# Side-chain recognition between a minibinder and a TIGR02391 family protein

The target was a TIGR02391 family protein from Thermoanaerobacterium.

Target sequence: MKDGLYDMAVKIGKYFVKNRMTNVLDTVINFCESAKEVSNHEKEAKMKFFNMLYLANKNPFMLAGGNSYKIAFKKFVEGYLSIVFRFKNAECHNREFASLTPDEMLYVLGLANRYIKCNLT

Starting minibinder sequence: MFKLIEEFLREVEAAERAATDPSERDFLRRLAALGRRLDEIGTEEADEIAFHLKRILKMVKDFSPEERAEMLEEIERAVREAE

Folding the sequences together gives this model.
Amino acid sequence: MKDGLYDMAVKIGKYFVKNRMTNVLDTVINFCESAKEVSNHEKEAKMKFFNMLYLANKNPFMLAGGNSYKIAFKKFVEGYLSIVFRFKNAECHNREFASLTPDEMLYVLGLANRYIKCNLT
Amino acid sequence: MFKLIEEFLREVEAAERAATDPSERDFLRRLAALGRRLDEIGTEEADEIAFHLKRILKMVKDFSPEERAEMLEEIERAVREAE
Repeated sequence: MKDGLYDMAVKIGKYFVKNRMTNVLDTVINFCESAKEVSNHEKEAKMKFFNMLYLANKNPFMLAGGNSYKIAFKKFVEGYLSIVFRFKNAECHNREFASLTPDEMLYVLGLANRYIKCNLT
Repeated sequence: MFKLIEEFLREVEAAERAATDPSERDFLRRLAALGRRLDEIGTEEADEIAFHLKRILKMVKDFSPEERAEMLEEIERAVREAE
């Protein structure tokens, strides 16, 4: 239901605003889009997306951003999404977000991205 | 076939041939070598690393020599862990 997705997007947006985080959601969205593009089905896309987040968080020079960008990415990936590595793959331990399809994730992240731009300027 | 590895190799080799700055060309040469190692590994993990290499390639002119060196060390470590 779109209302639940909107509420989640606002929750993410508030997380960024309250923590005064640099907006890294364009990068996160790009990861999810790319994972979708190269995957054959939703489960594979989600696994690739979480692995992409984990790799960039573990290897922050791969983000190619400044220190505030790297710090914000780490806070979002570890703090909000709770990405952890288990048995060869990254997992998202934010149960509500992890239950979404890749399309729902993109909707939520896109809306959160717009929320942040409207509220941090 | 792993699409992101293939795309990266095509793009980095073209960029290496086009580069005029010796320092930039050396960085691209090292990235290309890492891409060829990923192709030899040939796994989904290697393809995911190649995704990040493609992003780096688009921003190569934004990096200092020191940032390039640190970046290569991180990538080398990630490739070794994927082997």

All structures and effects on binding described here were computed, and none was measured by experiment.

Trial 1. With H52I, the binder underperformed the starting sequence in silico by a wide margin. His52, in its third helix, had lain among target Phe31, Met52, Leu55, Ala56 and Met62 and formed a hydrogen bond to the Met52 backbone. Isoleucine could offer neither the flat ring nor that bond, a plausible cause, although the variant could not be placed reliably on the target. His52 was retained.

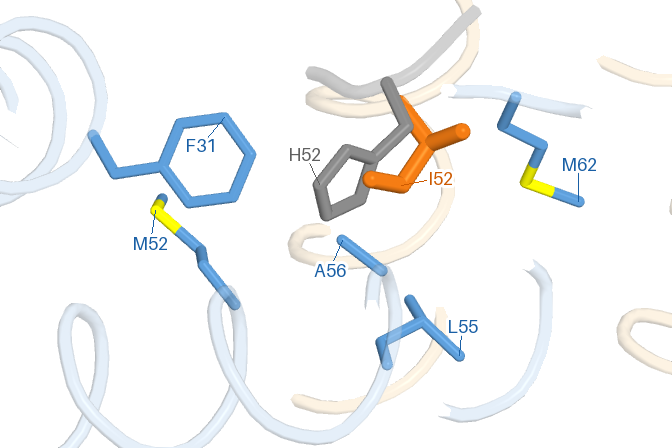
H52I beside target Phe31, Met52, Leu55, Ala56 and Met62, with the old side chain in gray, the new one in orange and target residues in blue. These views use one predicted model apiece and draw its polar contacts as dashes; the text goes by what most predictions agree on, which may be fewer bonds.

Trial 2. E74K, in the fourth helix, made the design far more likely to bind, by the model. Glu74 had touched target Asn59 and Phe61 and hydrogen-bonded to the Phe61 backbone, whereas Lys74 simply rested against Phe61. Binder Ile56 and Ile75 now also met Phe61, and binder Glu48 gained a salt bridge to target Lys48. Better burial of the aromatic ring may have outweighed the packing lost elsewhere, including that of binder Ile56 with target Met62. This variant became the parent sequence.

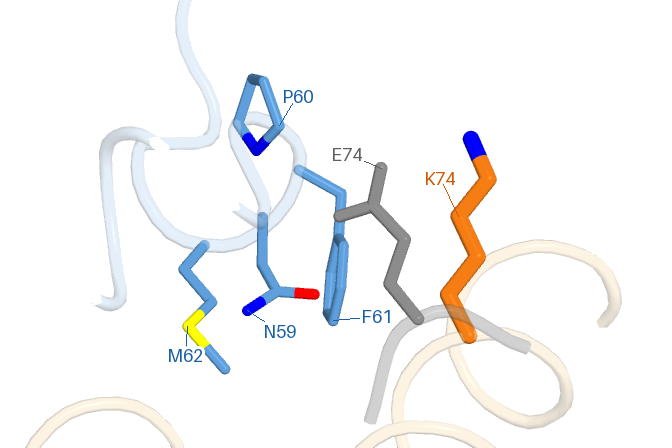
E74K with target Asn59, Pro60, Phe61 and Met62.

Trial 3. The substitution D47Q greatly underperformed the parent sequence in silico and was discarded. Binder Asp47 had formed a salt bridge with target Lys48, which the neutral glutamine only grazed. The bridge from neighboring binder Glu48 disappeared too, suggesting that the cost lay in depriving this lysine of its acidic partners.

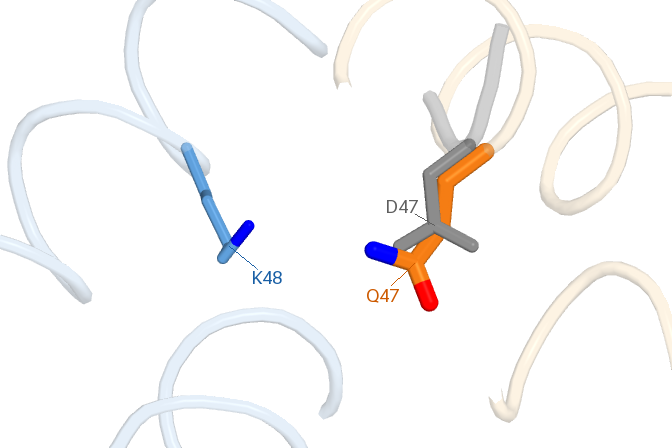
D47Q with target Lys48.

Trial 4. Together, F51A and I75Y left the design much less likely to bind, by the model, and neither was kept. Binder Phe51 had covered target Phe31, Ser34 and Met52, but the small alanine reached only Met52. Tyr75 preserved the contact with target Phe61 and added Met62. Binder Arg55 gained hydrogen bonds, while binder Ile56 left Phe61 and Glu48 lost its salt bridge. Either the missing ring or crowding by tyrosine could have been responsible.

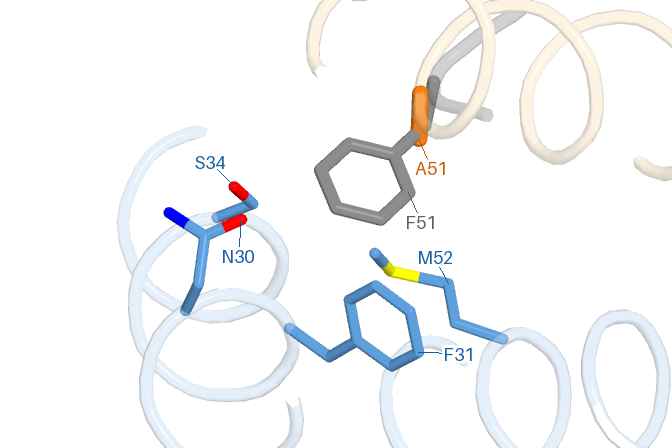
F51A with target Asn30, Phe31, Ser34 and Met52.

Trial 5. The pair D47Y and E48L fell far below the parent sequence in silico. Both acids had formed salt bridges with target Lys48, and Glu48 had hydrogen-bonded to target Asn51. The binder now sat differently, with Tyr47 against target Phe31, Ser34 and Met52, and Leu48 against Phe31, Met52, Leu55 and Ala56. The new side chains thus occupied the largely nonpolar patch previously covered by binder Phe51 and His52, apparently a poor exchange. Both acids were retained.

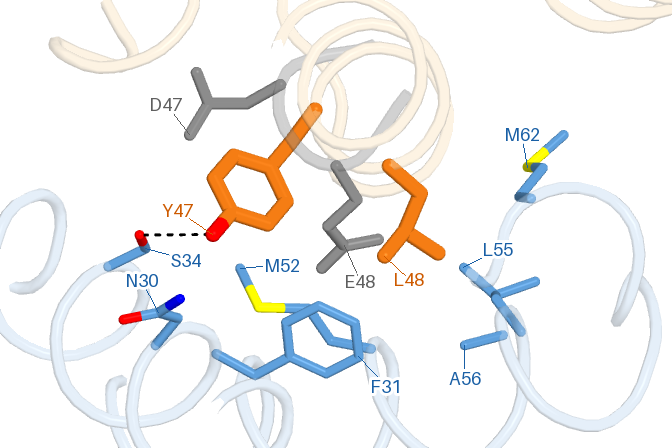
D47Y and E48L, with the old binder laid onto the new pose, near target Phe31, Ser34, Met52, Leu55 and Ala56.

Trial 6. By the model, K74Q made binding far less likely, so Lys74 stayed. Glutamine behaved like the original glutamate, touching target Asn59 and hydrogen-bonding to the Phe61 backbone. The surrounding contacts reverted as well: binder Ile56 and Ile75 left Phe61, and binder Glu48 lost target Lys48. Because glutamine is neutral, removal of a negative charge seemed insufficient to explain the benefit of lysine.

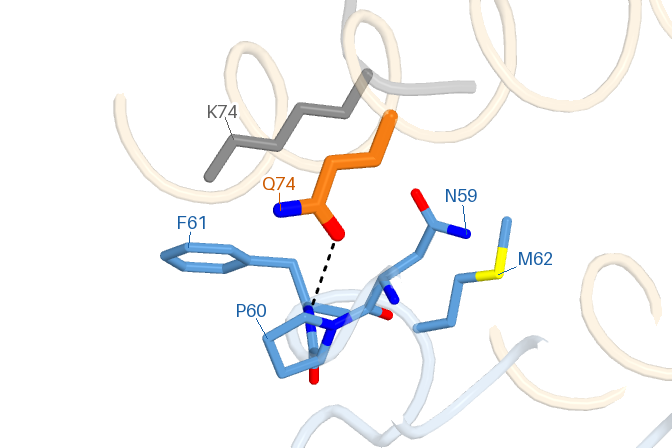
K74Q with target Asn59, Pro60, Phe61 and Met62.

Trial 7. A variant carrying E7R and M59R outperformed the parent sequence in silico, and both substitutions were carried forward. Glu7, in the first helix, had made no lasting contact, whereas Arg7 formed a salt bridge with target Glu37. Arg59 maintained methionine's contact with target Ala64 and added a hydrogen bond to the backbone of that loop residue. Either new polar interaction could have helped, and this trial did not separate them.

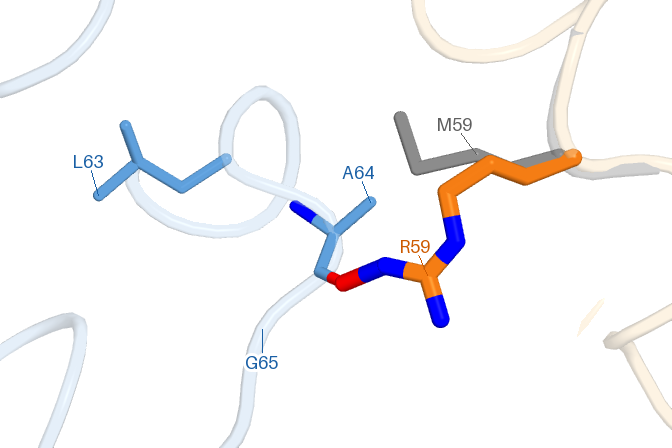
M59R with target Leu63, Ala64 and Gly65.

Trial 8. K74I underperformed heavily in silico and was set aside. Ile74 still lay against target Phe61 and also met Asn59, but binder Ile56 and Ile75 both lost contact with Phe61. The branched side chain apparently failed to support the neighboring packing seen with lysine, despite its own nonpolar character.

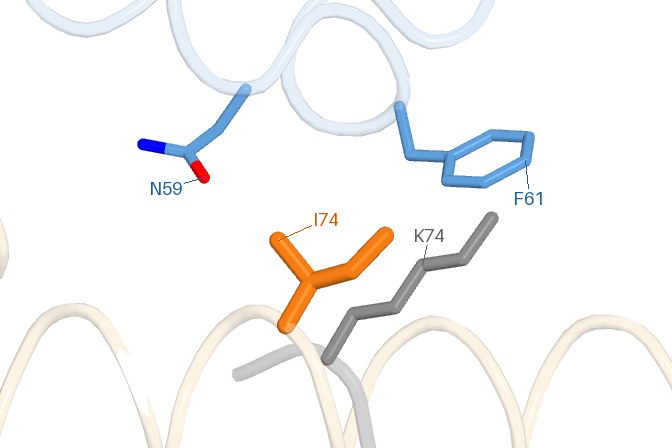
K74I with target Asn59 and Phe61.

Trial 9. After R59V, the design was about as likely to bind as the parent sequence, by the model, and Arg59 remained. Valine scarcely reached target Ala64 and could not reproduce arginine's hydrogen bond to its backbone. That bond therefore appeared dispensable, which pointed indirectly to binder Arg7 as the more useful change in trial 7.

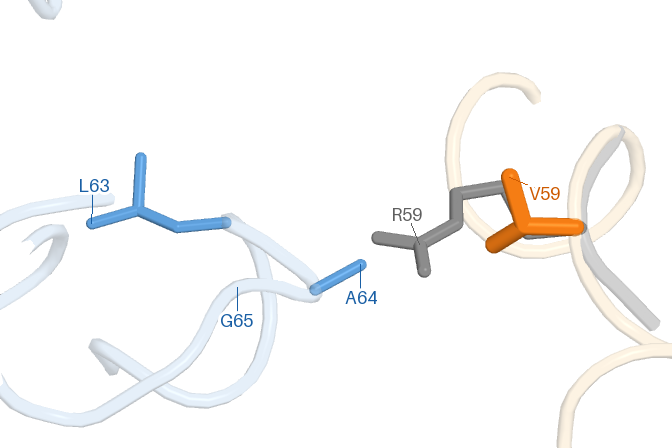
R59V with target Leu63, Ala64 and Gly65.

Trial 10. A78V outperformed the parent sequence in silico and was adopted. Ala78, in the fourth helix, had only brushed target Asn59 and Met62, while the larger valine settled against Phe61 and Met62. The added nonpolar contact seemingly more than repaid two losses: the hydrogen bond from binder Arg59 to target Ala64, and the salt bridge from binder Glu81 to target Lys58.

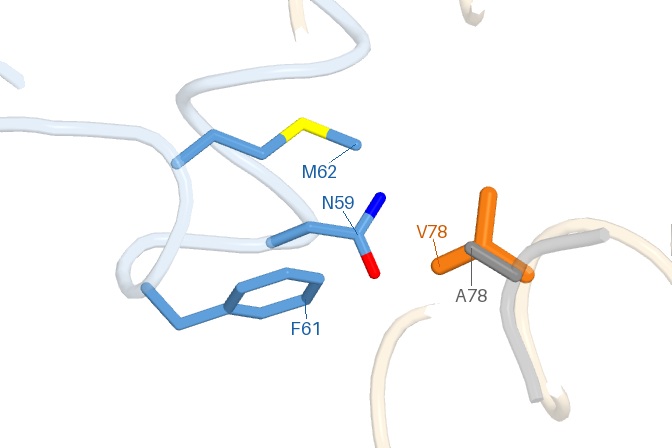
A78V with target Asn59, Phe61 and Met62.

Trial 11. K3L performed on a par with the parent sequence in silico and was not taken up. Both side chains leaned on target Val38 from the binder's first helix. The hydrocarbon portion of lysine probably already supplied what this small nonpolar contact could use.

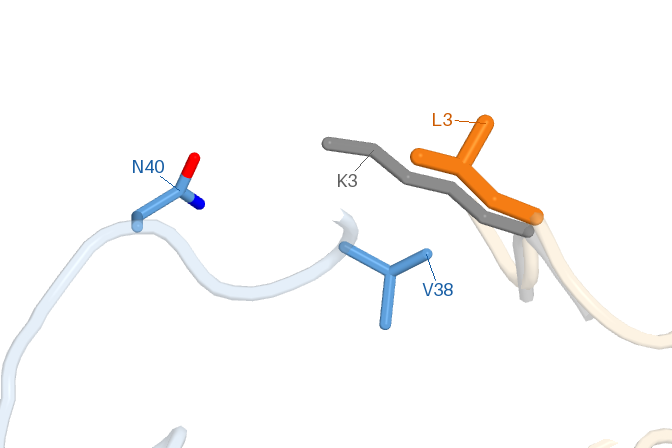
K3L with target Val38 and Asn40.

Trial 12. K74I, repeated with Val78 now present, again made the design far less likely to bind, by the model. Ile74 itself touched target Phe61, as lysine had, but binder Ile56, Ile75 and Val78 all lost that contact. This strengthened the inference that Lys74, which was kept, mattered through the fit of its neighbors around the ring.

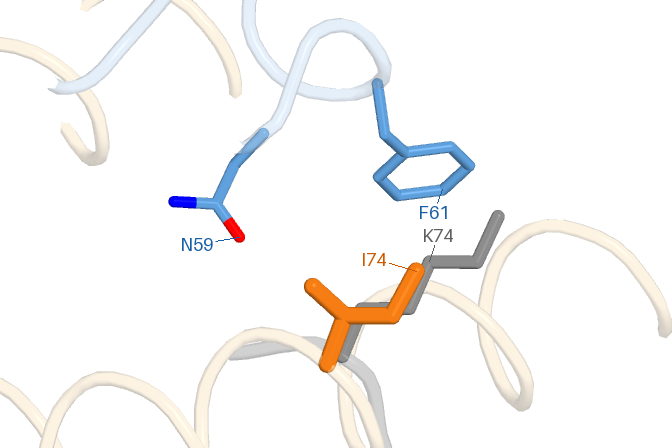
K74I with target Asn59 and Phe61.

Trial 13. The F51H variant underperformed in silico, and binder Phe51 was retained. Histidine preserved the contacts with target Phe31 and Met52 but lost Ser34. Hydrogen bonds gained from binder Arg55 to target Thr27 and from binder Arg59 to the target Ala64 backbone did not compensate. A smaller, more polar ring probably covered this surface less well, consistent with the result for the alanine-containing variant in trial 4.

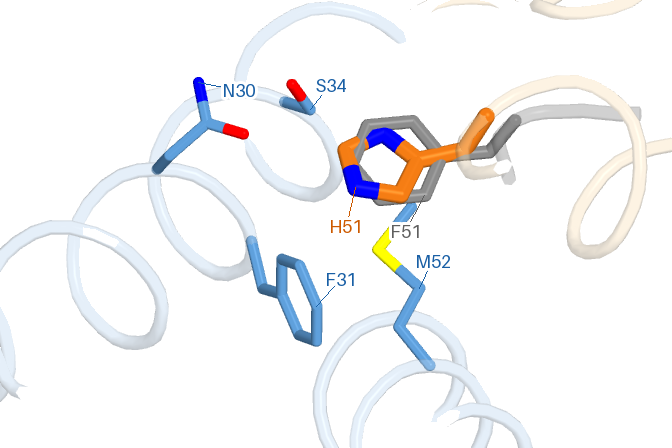
F51H with target Asn30, Phe31, Ser34 and Met52.

Trial 14. Binding became much less likely, by the model, when H52G was combined with V78I, and both were dropped. Glycine gave up histidine's packing and its hydrogen bond to the target Met52 backbone, leaving a faint contact with Met62. Ile78 kept target Phe61 but exchanged Met62 for Asn59, and binder Arg55 moved from target Asn30 to the backbone of Met62 and Leu63. Trial 1 made loss of histidine the likelier cause, although a cost from Ile78 could not be excluded.

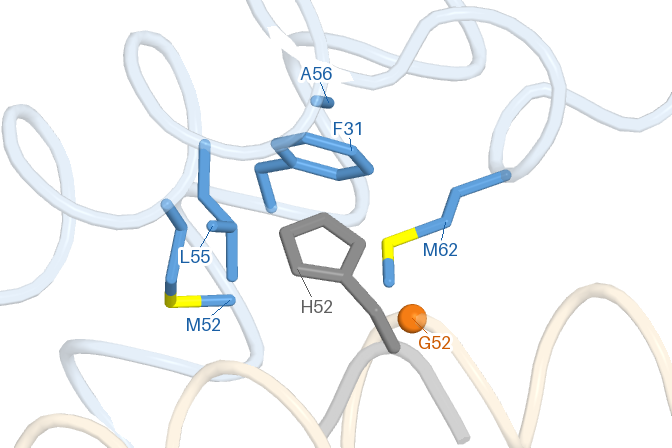
H52G with target Phe31, Met52, Leu55, Ala56 and Met62.

Trial 15. E48D roughly matched the parent sequence in silico, so Glu48 stayed. The glutamate had lain against target Asn51 and hydrogen-bonded to it, while the shorter aspartate formed a salt bridge with target Lys48 instead. One polar interaction appeared to stand in for the other, with the negative charge preserved.

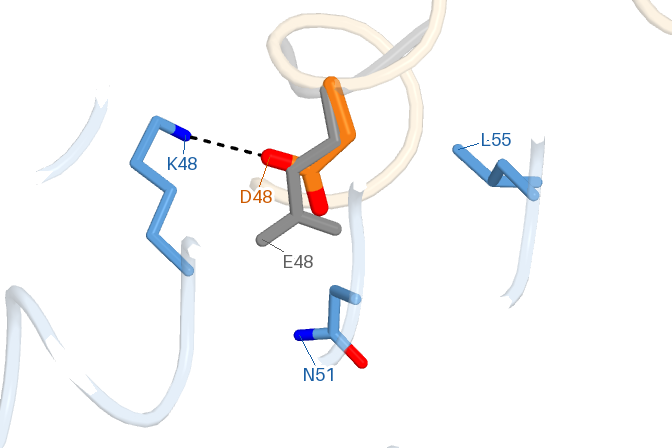
E48D with target Lys48, Asn51 and Leu55.

Trial 16. Combining R55F with I75Y produced a design that underperformed severely in silico and was not retained. Phe55 kept arginine's contact with target Phe31 but lacked its hydrogen bond to Asn30. Tyr75 reached target Phe61 and Met62, while binder Ile56 lost Phe61, as in trial 4. The recurrence suggested that tyrosine disturbed the packing there, but neither substitution was tested alone.

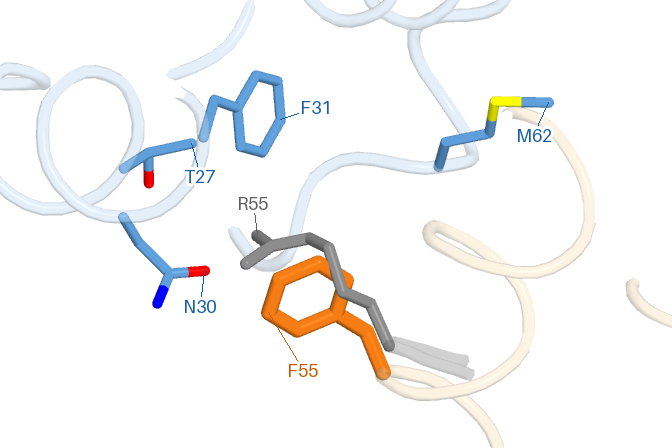
R55F with target Thr27, Asn30, Phe31 and Met62.

The best design was the parent sequence established in trial 10, carrying E7R, M59R, E74K and A78V. By the model, it was far more likely to bind than the starting sequence, and its interface was predicted with confidence.

Final sequence: MFKLIERFLREVEAAERAATDPSERDFLRRLAALGRRLDEIGTEEADEIAFHLKRILKRVKDFSPEERAEMLEKIERVVREAE

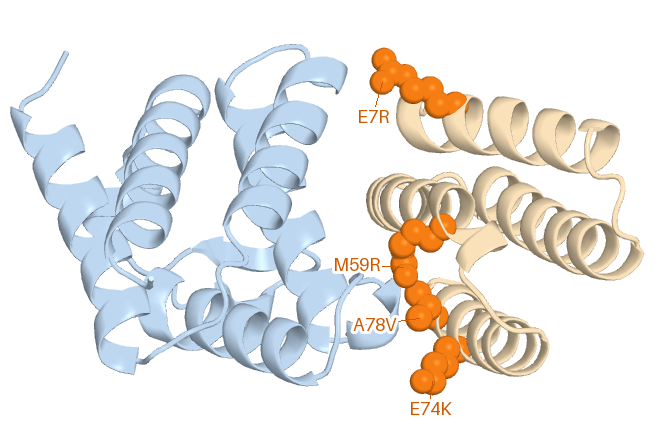
The whole final complex, with the target in pale blue, the binder in pale orange and the side chains that differ from the start as orange spheres.

The predictions favored a binder that covered two nonpolar regions of this target. The first, around target Phe31 and Met52, was best served by a large hydrophobic ring at binder position 51 and by histidine at 52, which combined packing with a backbone hydrogen bond. The second, target Phe61 and Met62, suited aliphatic side chains of moderate size: binder Ile56, Ile75 and Val78, alongside Met71. That cluster formed with lysine at binder position 74, where glutamate, glutamine and isoleucine all fared far worse.

Around these regions, the predictions favored complementary polar groups: acids at binder positions 47 and 48 facing target Lys48 and Asn51 and, less certainly, arginines at 7 and 55 facing target Glu37 and Asn30. Binder positions 3 and 59 tolerated the aliphatic replacements tried. The modeled outcomes argued against replacing binder His52 or Lys74, shrinking Phe51, neutralizing Asp47 and, tentatively, placing tyrosine at 75. They also argued against gaining a hydrogen bond at the expense of packing around target Phe61.